The target is bacterial holo-[acyl-carrier-protein] synthase.

Target sequence: MEIGVDIVEIDRIKKAVNNENFIRKIFTKEEINSIKQKKGESLYRHVAGRFAAKEAVSKVLGTGIGFFRWKDIEILPDKFGKPVVRLYGKALELAESRGFTRLLVSISHCRDYAVAFSMAEGGVKDESGKSFDDEADRQEGH

Starting nanobody sequence (numbered sequentially, not by an antibody scheme): QVQLVESGGGLVQVGGSLRLSCVVSGSISDYDSTGWYRQAPGKRREMVADIVGPDFYRYAGSVKGRFTISRDNAKKTSYLQMNNVKPEDTGVYYCRLIDDYIYWGQGTQVTVSS

Backbone model:
């Protein structure tokens, strides 16, 4: 079980969101689509929250972002608006190697800050019995 | 091919200063995502300083106020200014670039002597 937390000054997001390279390197296409209708403070708040969430998840993975890309961690709302984590590339490989079965995230904000908390669910039983059950059995049989 | 070449490492006395350089060569049009990492003997490589975007910099808590990351776009060079160095700053310092891929330099040794 691992936890991570990160806090981001929304003011830094205000300066950064107008830079195409920042947005393209940090967010997936689907994440950009999910926020493209937002403007002003709503945009800054959502971008800051997603960035903090990616940082928090990267701390749960134990390395921080530098060993995989920002967009290897995708944060999108479910049908109820709750943020859901999906992992790709090196981030997914790290989560699988750690035996994590799910990564959870919660995002909150105030006027000046966004904060994100992340926790990994997992253990030998959950990892073996869920998305990696067949894989774990085959590798264990070797 | 993208290559990152670090330079400027060496021996420095406690309390002294050192400036590291990282030159990016090859077909990369955007280097705003450069960062400096270090690895001390027996430890994992850790972030020291990172340029995330325009006016968006991050520092490890252990180096805040002492180290400054900067860049010179014309020279395709990232710098790490290390001031008031401490023995725990000893290690191999790596430049890293994130684009469609993650690129690492070969590292430059910094040794802080008492």
């Amino acid at each position: 079980m691992e936890i991570g937390v990160d806090i981001v000054e929304i003011d830094r997001i205000k300066k950064a969101v107008n830079n195409e390279n920042f947005i393209r390197k940090i967010f997936t296409k689907e994440e950009i689509n999910s926020i493209k209708q937002k403007k002003g403070e709503s945009l800054y708040r959502h971008v800051a929250g997603r960035f903090a969430a990616k940082e928090a998840v990267s701390k749960v993975l134990g390395t921080g972002i530098g060993f995989f890309r920002w967009k290897d961690i995708e944060i999108l709302p479910d049908k109820f608006g709750k943020p859901v984590v999906r992992l790709y590339g090196k981030a997914l490989e790290l989560a699988e190697s750690r035996g994590f079965t799910r990564l959870l995230v919660s995002i909150s904000h105030c006027r000046d800050y966004a904060v994100a908390f992340s926790m990994a669910e997992g253990g030998v039983k959950d990892e073996s019995g869920k998305s990696f059950d067949d894989e774990a059995d085959r590798q264990e049989g070797h | 091919q993208v290559q990152l070449v670090e330079s400027g490492g060496g021996l420095v006395q406690v309390g002294g200063s050192l400036r590291l350089s990282c030159v990016v060569s090859g077909s990369i049009s955007d280097y705003d995502s450069t960062g400096w990492y270090r690895q001390a003997p027996g430890k994992r490589r850790e972030m020291v300083a990172d340029i995330v975007g325009p006016d968006f910099y991050r520092y490890a808590g252990s180096v805040k106020g002492r180290f400054t990351i900067s860049r010179d776009n014309a020279k395709k060079t990232s710098y790490l200014q290390m001031n008031n160095v401490k023995p725990e700053d000893t290690g191999v310092y790596y430049c890293r670039l994130i684009d469609d891929y993650i690129y690492w330099g070969q590292g430059t040794q910094v040794t802080v002597s008492s």

All structures and binding effects described here are computed predictions, not measurements.

## Mutant 1: Asp30Asn, Phe56Gly

Asp30Asn with Phe56Gly amounts to a large downgrade in predicted binding. In the starting design, binder Phe56 in CDR2 lies against target Arg12, Ile13, Phe22 and Phe51, while Asp30 in CDR1 forms a salt bridge with target Lys25 and a hydrogen bond with Asn21. The mutant has no reliable pose, but losing either the ring or the charge could explain the decline. The starting sequence remains the working design.

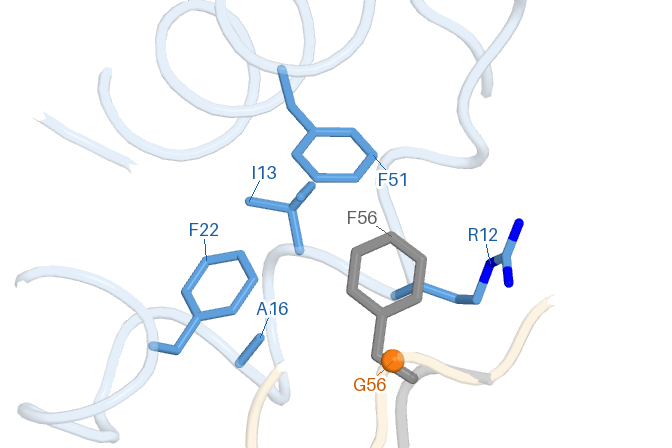
Phe56Gly is overlaid on the earlier pose, with the old side chain gray, the new residue orange, and target Arg12, Ile13, Phe22 and Phe51 blue. In every panel, a dashed line is a polar contact in that particular model; a bond that most other predictions lack is treated as absent in the text.

## Mutant 2: Asp32Pro, Arg58Ile

Our model suggests that Asp32Pro with Arg58Ile severely hinders recognition of the target. Binder Arg58 in CDR2 originally pairs with target Glu55, whereas Asp32 in CDR1 only grazes target Asn19. Isoleucine cannot form that salt bridge, and proline may distort CDR1, although no dependable complex is available to check either idea. Neither change is kept.

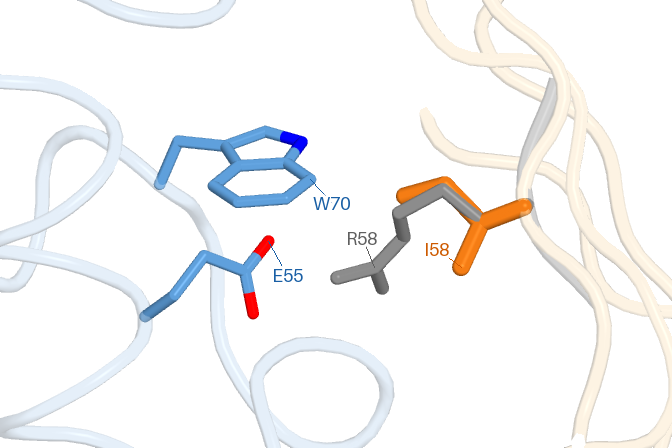
Arg58Ile is overlaid on the earlier pose beside target Glu55 and Trp70.

## Mutant 3: Asp50Glu, Arg58Phe, Arg96Trp

Carrying Asp50Glu, Arg58Phe and Arg96Trp, the binder is expected to attach less firmly. Beforehand, its Asp50 in CDR2 brushes target Trp70, its Arg58 pairs with target Glu55, and its Arg96 in CDR3 rests on target Gly66. The new contacts are uncertain, but rigid, uncharged rings are plausibly poor substitutes for flexible, charged arginines. The working design stands.

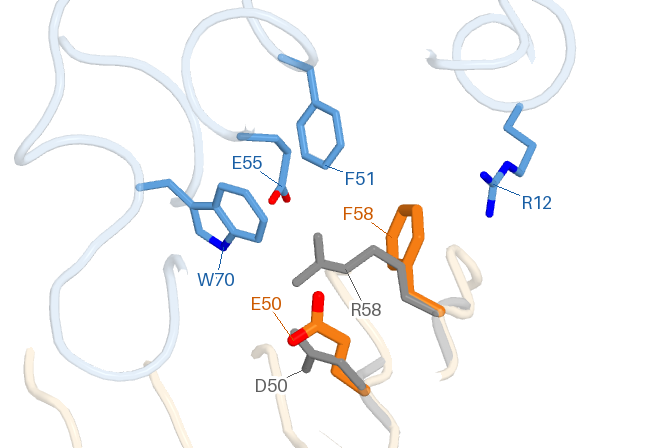
Arg58Phe and Asp50Glu are superimposed on the earlier pose near target Glu55 and Trp70.

## Mutant 4: Asp32Leu, Pro54Gly

Asp32Leu with Pro54Gly represents a downgrade in computed binding. Both binder positions start near target Asn19, with Pro54 in CDR2 packed against it and Asp32 in marginal contact. Replacing rigid proline with glycine may loosen the loop, although the mutant cannot be placed with confidence and the leucine may also contribute. Both changes are dropped.

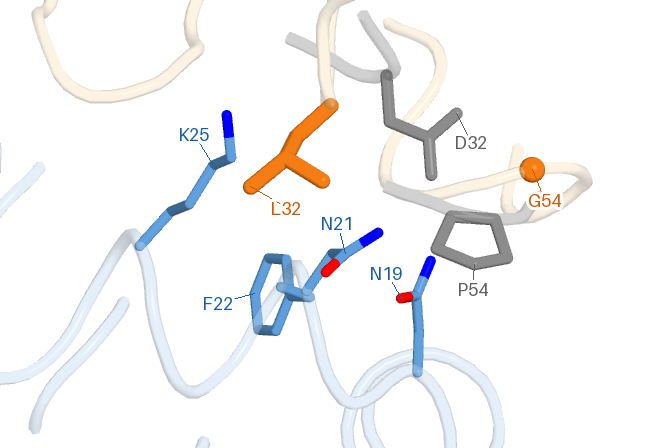
Asp32Leu and Pro54Gly appear with target Asn19, Asn21, Phe22 and Lys25.

## Mutant 5: Ser33Lys, Asp55His, Phe56Tyr

Modelling indicates that Ser33Lys, Asp55His and Phe56Tyr together greatly impair recognition. In the working design, binder Ser33 and Asp55 lightly touch target Lys25 and Arg12, respectively. No trustworthy pose emerges. The changes add a positive charge and remove a negative one near these basic residues, and bring a hydroxyl to the largely nonpolar site of binder Phe56. Any of these could be costly, and none is retained.

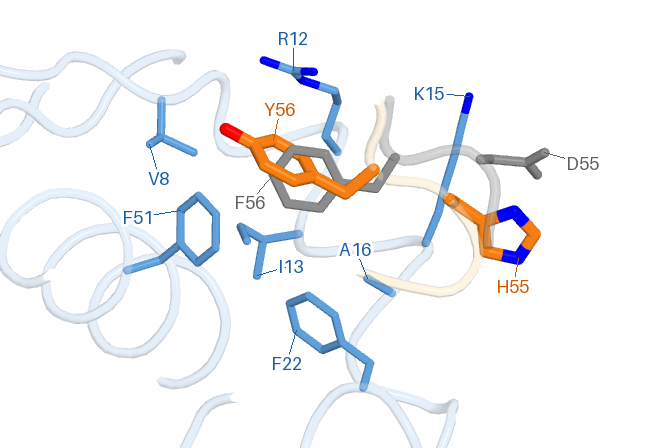
Phe56Tyr and Asp55His are overlaid on the earlier pose near target Arg12, Lys15, Phe22 and Phe51.

## Mutant 6: Ser33Thr, Phe56Tyr

With Ser33Thr and Phe56Tyr, the binder is predicted to hold the target far less firmly. Threonine adds only a methyl group to a CDR1 residue that scarcely reaches target Lys25. The likelier problem is the tyrosine hydroxyl, which may lack room or a polar partner among target Ile13, Phe22 and Phe51. This is an inference, since the pose is unresolved and Phe56Tyr is not tested alone. The pair is discarded.

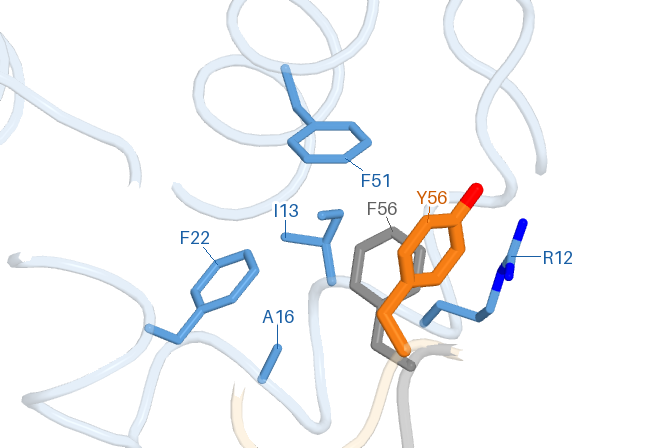
Phe56Tyr is superimposed on the earlier pose among target Arg12, Ile13, Ala16, Phe22 and Phe51.

## Mutant 7: Asp32Gln, Arg96Tyr

Asp32Gln with Arg96Tyr counts as a downgrade in modelled binding. Binder Asp32 has little contact with target Asn19 to lose, but binder Arg96 lies on target Gly66. Arginine may suit the exposed backbone of that loop better than a stiff ring does, though the mutant's placement is uncertain. The working design is unchanged.

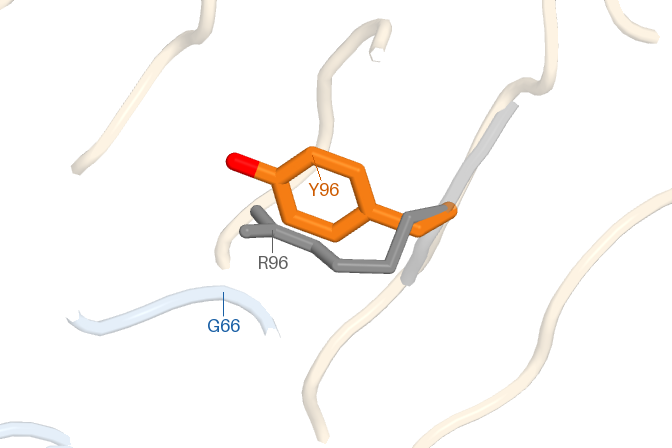
Arg96Tyr is overlaid on the earlier pose next to target Gly66.

## Mutant 8: Val52His, Arg58Lys

Our model suggests that Val52His with Arg58Lys hinders recognition. Binder Val52 in CDR2 originally sits against target Phe22, Phe51 and Trp70, a hydrophobic surface that may disfavor polar histidine. Lysine preserves the charge of binder Arg58 but may reach target Glu55 less well. No confident structure separates these explanations, and neither change is adopted.

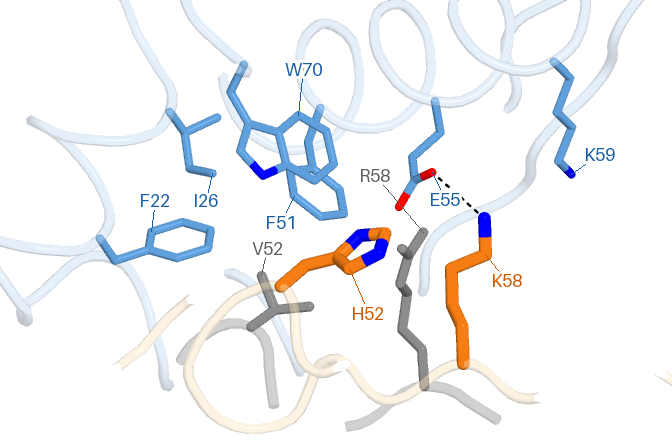
Val52His and Arg58Lys appear with target Phe22, Phe51, Glu55 and Trp70.

## Mutant 9: Asp50Pro, Phe56Asp, Tyr57Ile

Bearing Asp50Pro, Phe56Asp and Tyr57Ile, the binder is expected to attach much less firmly. Aspartate puts a charge where binder Phe56 meets target Ile13, Phe22 and Phe51, a probable penalty. Binder Tyr57 bonds to target Arg12 through backbone, a contact that might survive substitution, while proline may strain CDR2 near target Trp70. The mutant yields no reliable complex and is set aside.

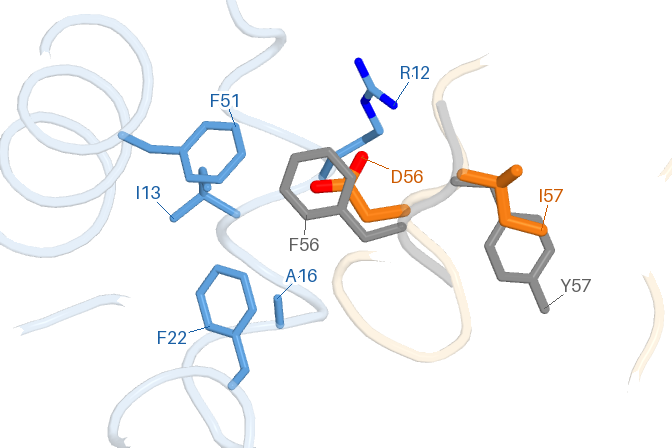
Phe56Asp and Tyr57Ile are overlaid on the earlier pose with target Arg12, Ile13, Phe22 and Phe51.

## Mutant 10: Gly53Ser, Ile102Val

Gly53Ser with Ile102Val amounts to a large upgrade in predicted binding. In CDR2, Ser53 packs against target Phe22, which glycine hardly reaches. In CDR3, the smaller Val102 keeps contact with target Phe68 and Arg69 but releases Phe67. Binder Trp104 gains contact with target Gly66, and binder Asp30 loses its hydrogen bond to target Asn21. A closer fit at either loop could explain the gain. Both changes enter the working design.

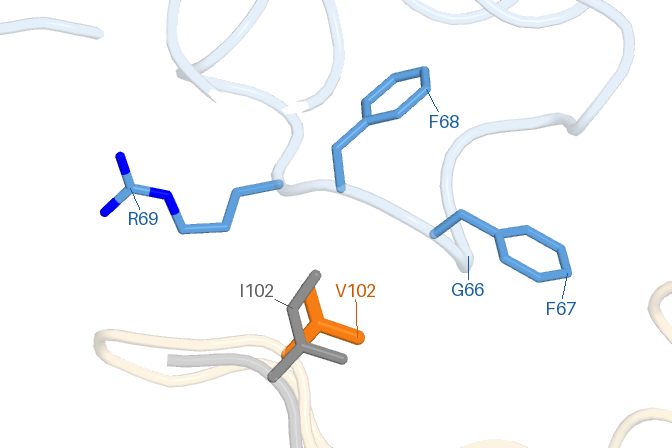
Ile102Val appears beside target Gly66, Phe67, Phe68 and Arg69.

## Mutant 11: Tyr31Asp, Val52Leu

The calculations suggest that Tyr31Asp with Val52Leu weakens recognition. Binder Tyr31 in CDR1 has no steady contact here, whereas Asp31 hydrogen-bonds to target Asn19 and Asn21 and makes a backbone bond with Lys25. Binder Leu52 touches the same aromatic residues as valine. Further away, binder Arg96 gains target Ile65, but binder Ile98 and Trp104 lose target Arg69 and Phe67, respectively. These losses may outweigh the new bonds. The changes are not carried forward.

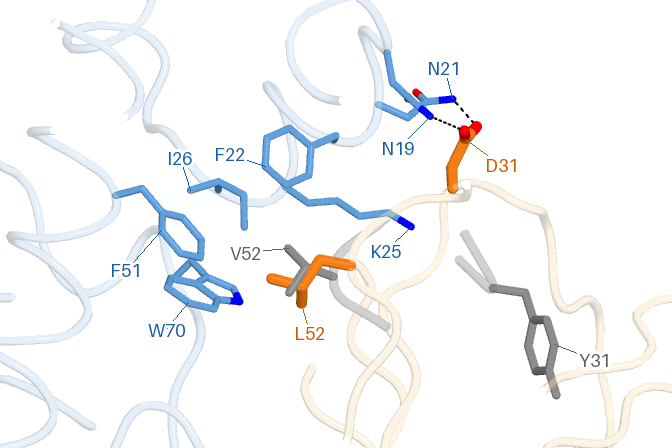
Val52Leu and Tyr31Asp appear with target Asn19, Asn21, Phe22, Phe51 and Trp70.

## Mutant 12: Ser53Ile, Ile98Glu

Carrying Ser53Ile and Ile98Glu, the binder is predicted to attach more firmly. Its Ile53 keeps target Phe22 and extends to Asn21. In CDR3, Glu98 gives up packing against target Trp70, retains Arg69, and forms a salt bridge and a backbone hydrogen bond with Lys25. Binder Tyr31 now lies against target Asn21 and Arg24 and makes a backbone bond with Lys25.

In exchange, binder Asp30 loses its salt bridge to that lysine, binder Ser33 stops packing against it, and binder Val52 leaves target Phe22. The new charge pairing and broader packing plausibly outweigh these losses. This mutant becomes the working design.

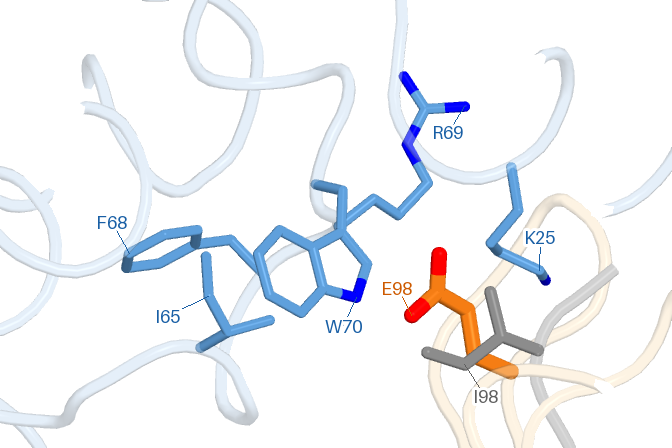
Ile98Glu appears with target Lys25, Arg69 and Trp70.

## Mutant 13: Phe56Leu, Asp100Glu

Phe56Leu with Asp100Glu represents a large downgrade in computed binding. Binder Leu56 still touches target Arg12 and Phe51 but loses Ile13, Ala16 and Phe22, suggesting that a smaller hydrophobic group cannot fill this site. In CDR3, position 100 trades a backbone hydrogen bond with target Arg69 for a salt bridge with Arg24. Binder Tyr31 also shifts its packing from target Asn21, Arg24 and Lys25 to Ala16 and Asn19. Neither change is kept.

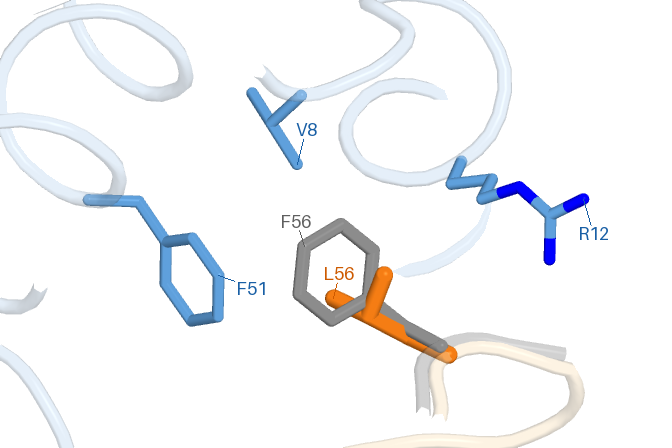
Phe56Leu appears near target Val8, Arg12 and Phe51, with the old binder laid onto the new pose.

## Mutant 14: Val52Leu, Asp99Ser, Tyr101Arg

Our model suggests that Val52Leu, Asp99Ser and Tyr101Arg together enhance recognition. Binder Val52 by now only skims the target, whereas the longer leucine packs against target Phe22, Lys25, Ile26, Phe51 and Trp70. In CDR3, position 99 loses a backbone hydrogen bond with target Lys25, and position 101 has no steady contact before or after.

Better hydrophobic filling is the likeliest explanation. However, Val52Leu also occurs in the poorer mutant 11, so any benefit may depend on its neighbors or be masked there by Tyr31Asp. All three changes join the working design.

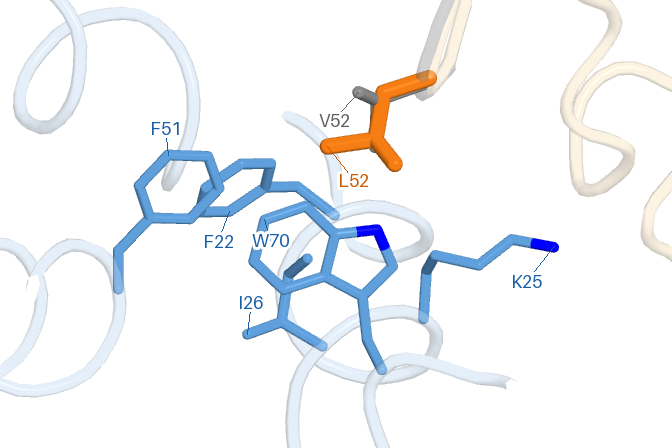
Val52Leu appears among target Phe22, Lys25, Ile26, Phe51 and Trp70.

## Mutant 15: Tyr31Asp, Ser33Pro, Ile53Ser

With Tyr31Asp, Ser33Pro and Ile53Ser, the binder is expected to attach about as firmly as before. Its Asp31 hydrogen-bonds to target Asn21 but loses Arg24 and Lys25. Its Pro33 replaces a hydrogen bond to target Lys25 with packing, and its Ser53 retains only target Phe22. Binder Leu52 also loses some packing. New contacts, including a salt bridge from binder Asp32 to target Lys25, may compensate. The working design stays as it is.

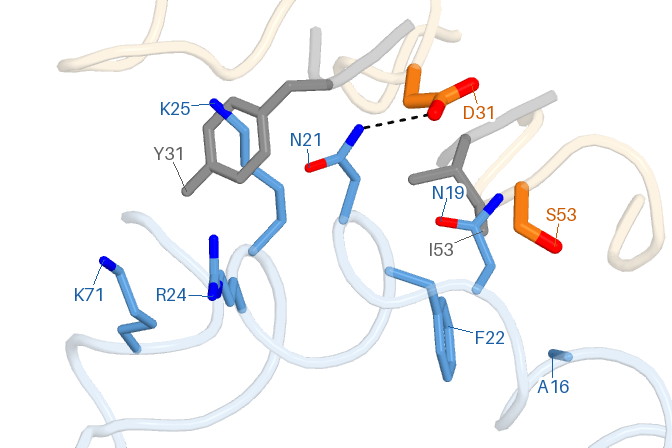
Tyr31Asp and Ile53Ser appear with target Asn19, Asn21, Phe22, Arg24 and Lys25.

## Mutant 16: Ser29Asp, Tyr31Asp

Ser29Asp with Tyr31Asp counts as a downgrade in modelled binding. Position 29 in CDR1 makes no steady contact in either form. Binder Asp31 keeps the backbone bond with target Lys25 and contact with Asn21, and adds a hydrogen bond to Asn19, but lacks tyrosine's packing against Arg24 and Lys25. That loss may matter here because the compensating contacts of mutant 15 are absent. Both changes are dropped.

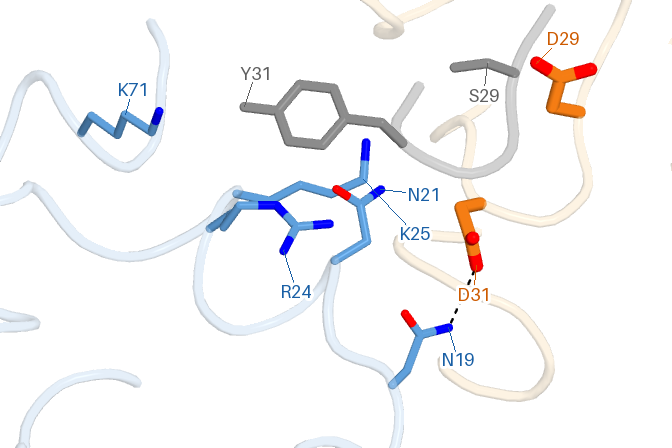
Tyr31Asp and Ser29Asp appear with target Asn19, Asn21, Arg24 and Lys25.

## Mutant 17: Asp32Tyr, Ser33Gly, Phe56His

Modelling indicates that Asp32Tyr, Ser33Gly and Phe56His together severely hinder recognition. In the working design, binder Ser33 hydrogen-bonds to target Lys25, which binder Asp32 only grazes. Glycine removes the serine hydroxyl, and histidine offers target Ile13, Phe22 and Phe51 a smaller, more polar ring. Either could be responsible, but the mutant has no dependable pose. None of the changes is retained.

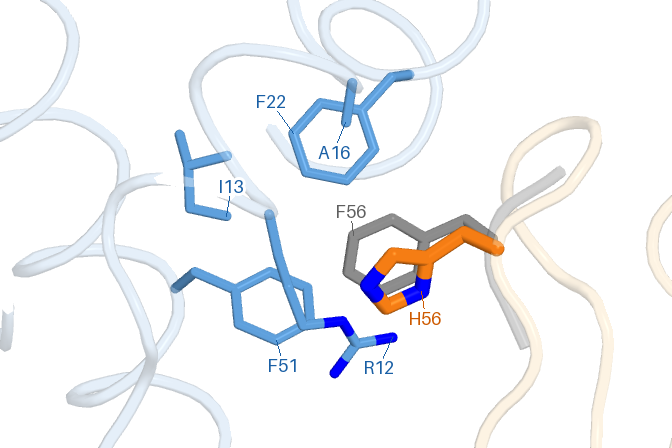
Phe56His is overlaid on the earlier pose among target Arg12, Ile13, Ala16, Phe22 and Phe51.

## Final design and target preferences

The best design is mutant 14, which differs from the start by Val52Leu, Gly53Ile, Ile98Glu, Asp99Ser, Tyr101Arg and Ile102Val. Its predicted binding is far better than that of the starting nanobody, and its interface is modelled with confidence.

Final sequence: QVQLVESGGGLVQVGGSLRLSCVVSGSISDYDSTGWYRQAPGKRREMVADILIPDFYRYAGSVKGRFTISRDNAKKTSYLQMNNVKPEDTGVYYCRLESDRVYWGQGTQVTVSS

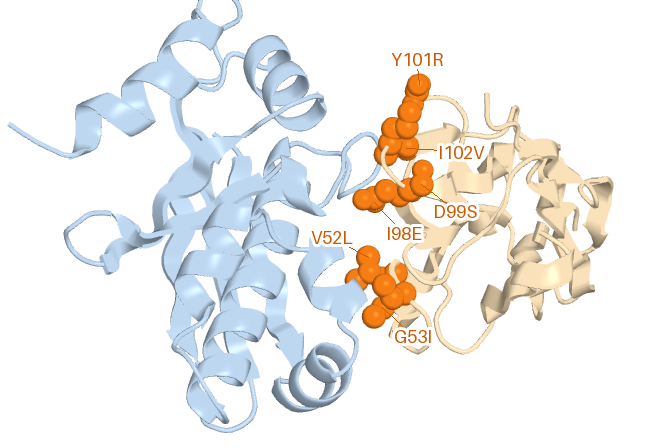
The whole final complex shows the target in pale blue, the binder in pale orange, and side chains that differ from the start as orange spheres.

The predictions favor a hydrophobic CDR2 against the target helices bearing Phe22 and Phe51. Phenylalanine at binder position 56 is the clearest preference: every mutant with glycine, tyrosine, aspartate, leucine or histidine there fares far worse, although each also carries other changes. Leucine suits position 52 in the final setting, and position 53 appears to benefit from a side chain, serine or isoleucine, that reaches target Phe22.

Around this core, the predictions favor binder Arg58 opposite target Glu55 and an acidic partner for target Lys25, supplied by binder Glu98 and supported by Tyr31 and Ser33. The target loop from Ile65 to Phe68 accepts hydrogen bonds to its backbone from binder Tyr37 and Arg96, along with packing from binder Val102 and the framework residues Arg45 and Trp104.

The changes to avoid, on this computed evidence, are replacing binder Phe56 or Arg58, placing histidine at 52 or an aromatic ring at 96, and giving up the packing of Tyr31 without compensating contacts.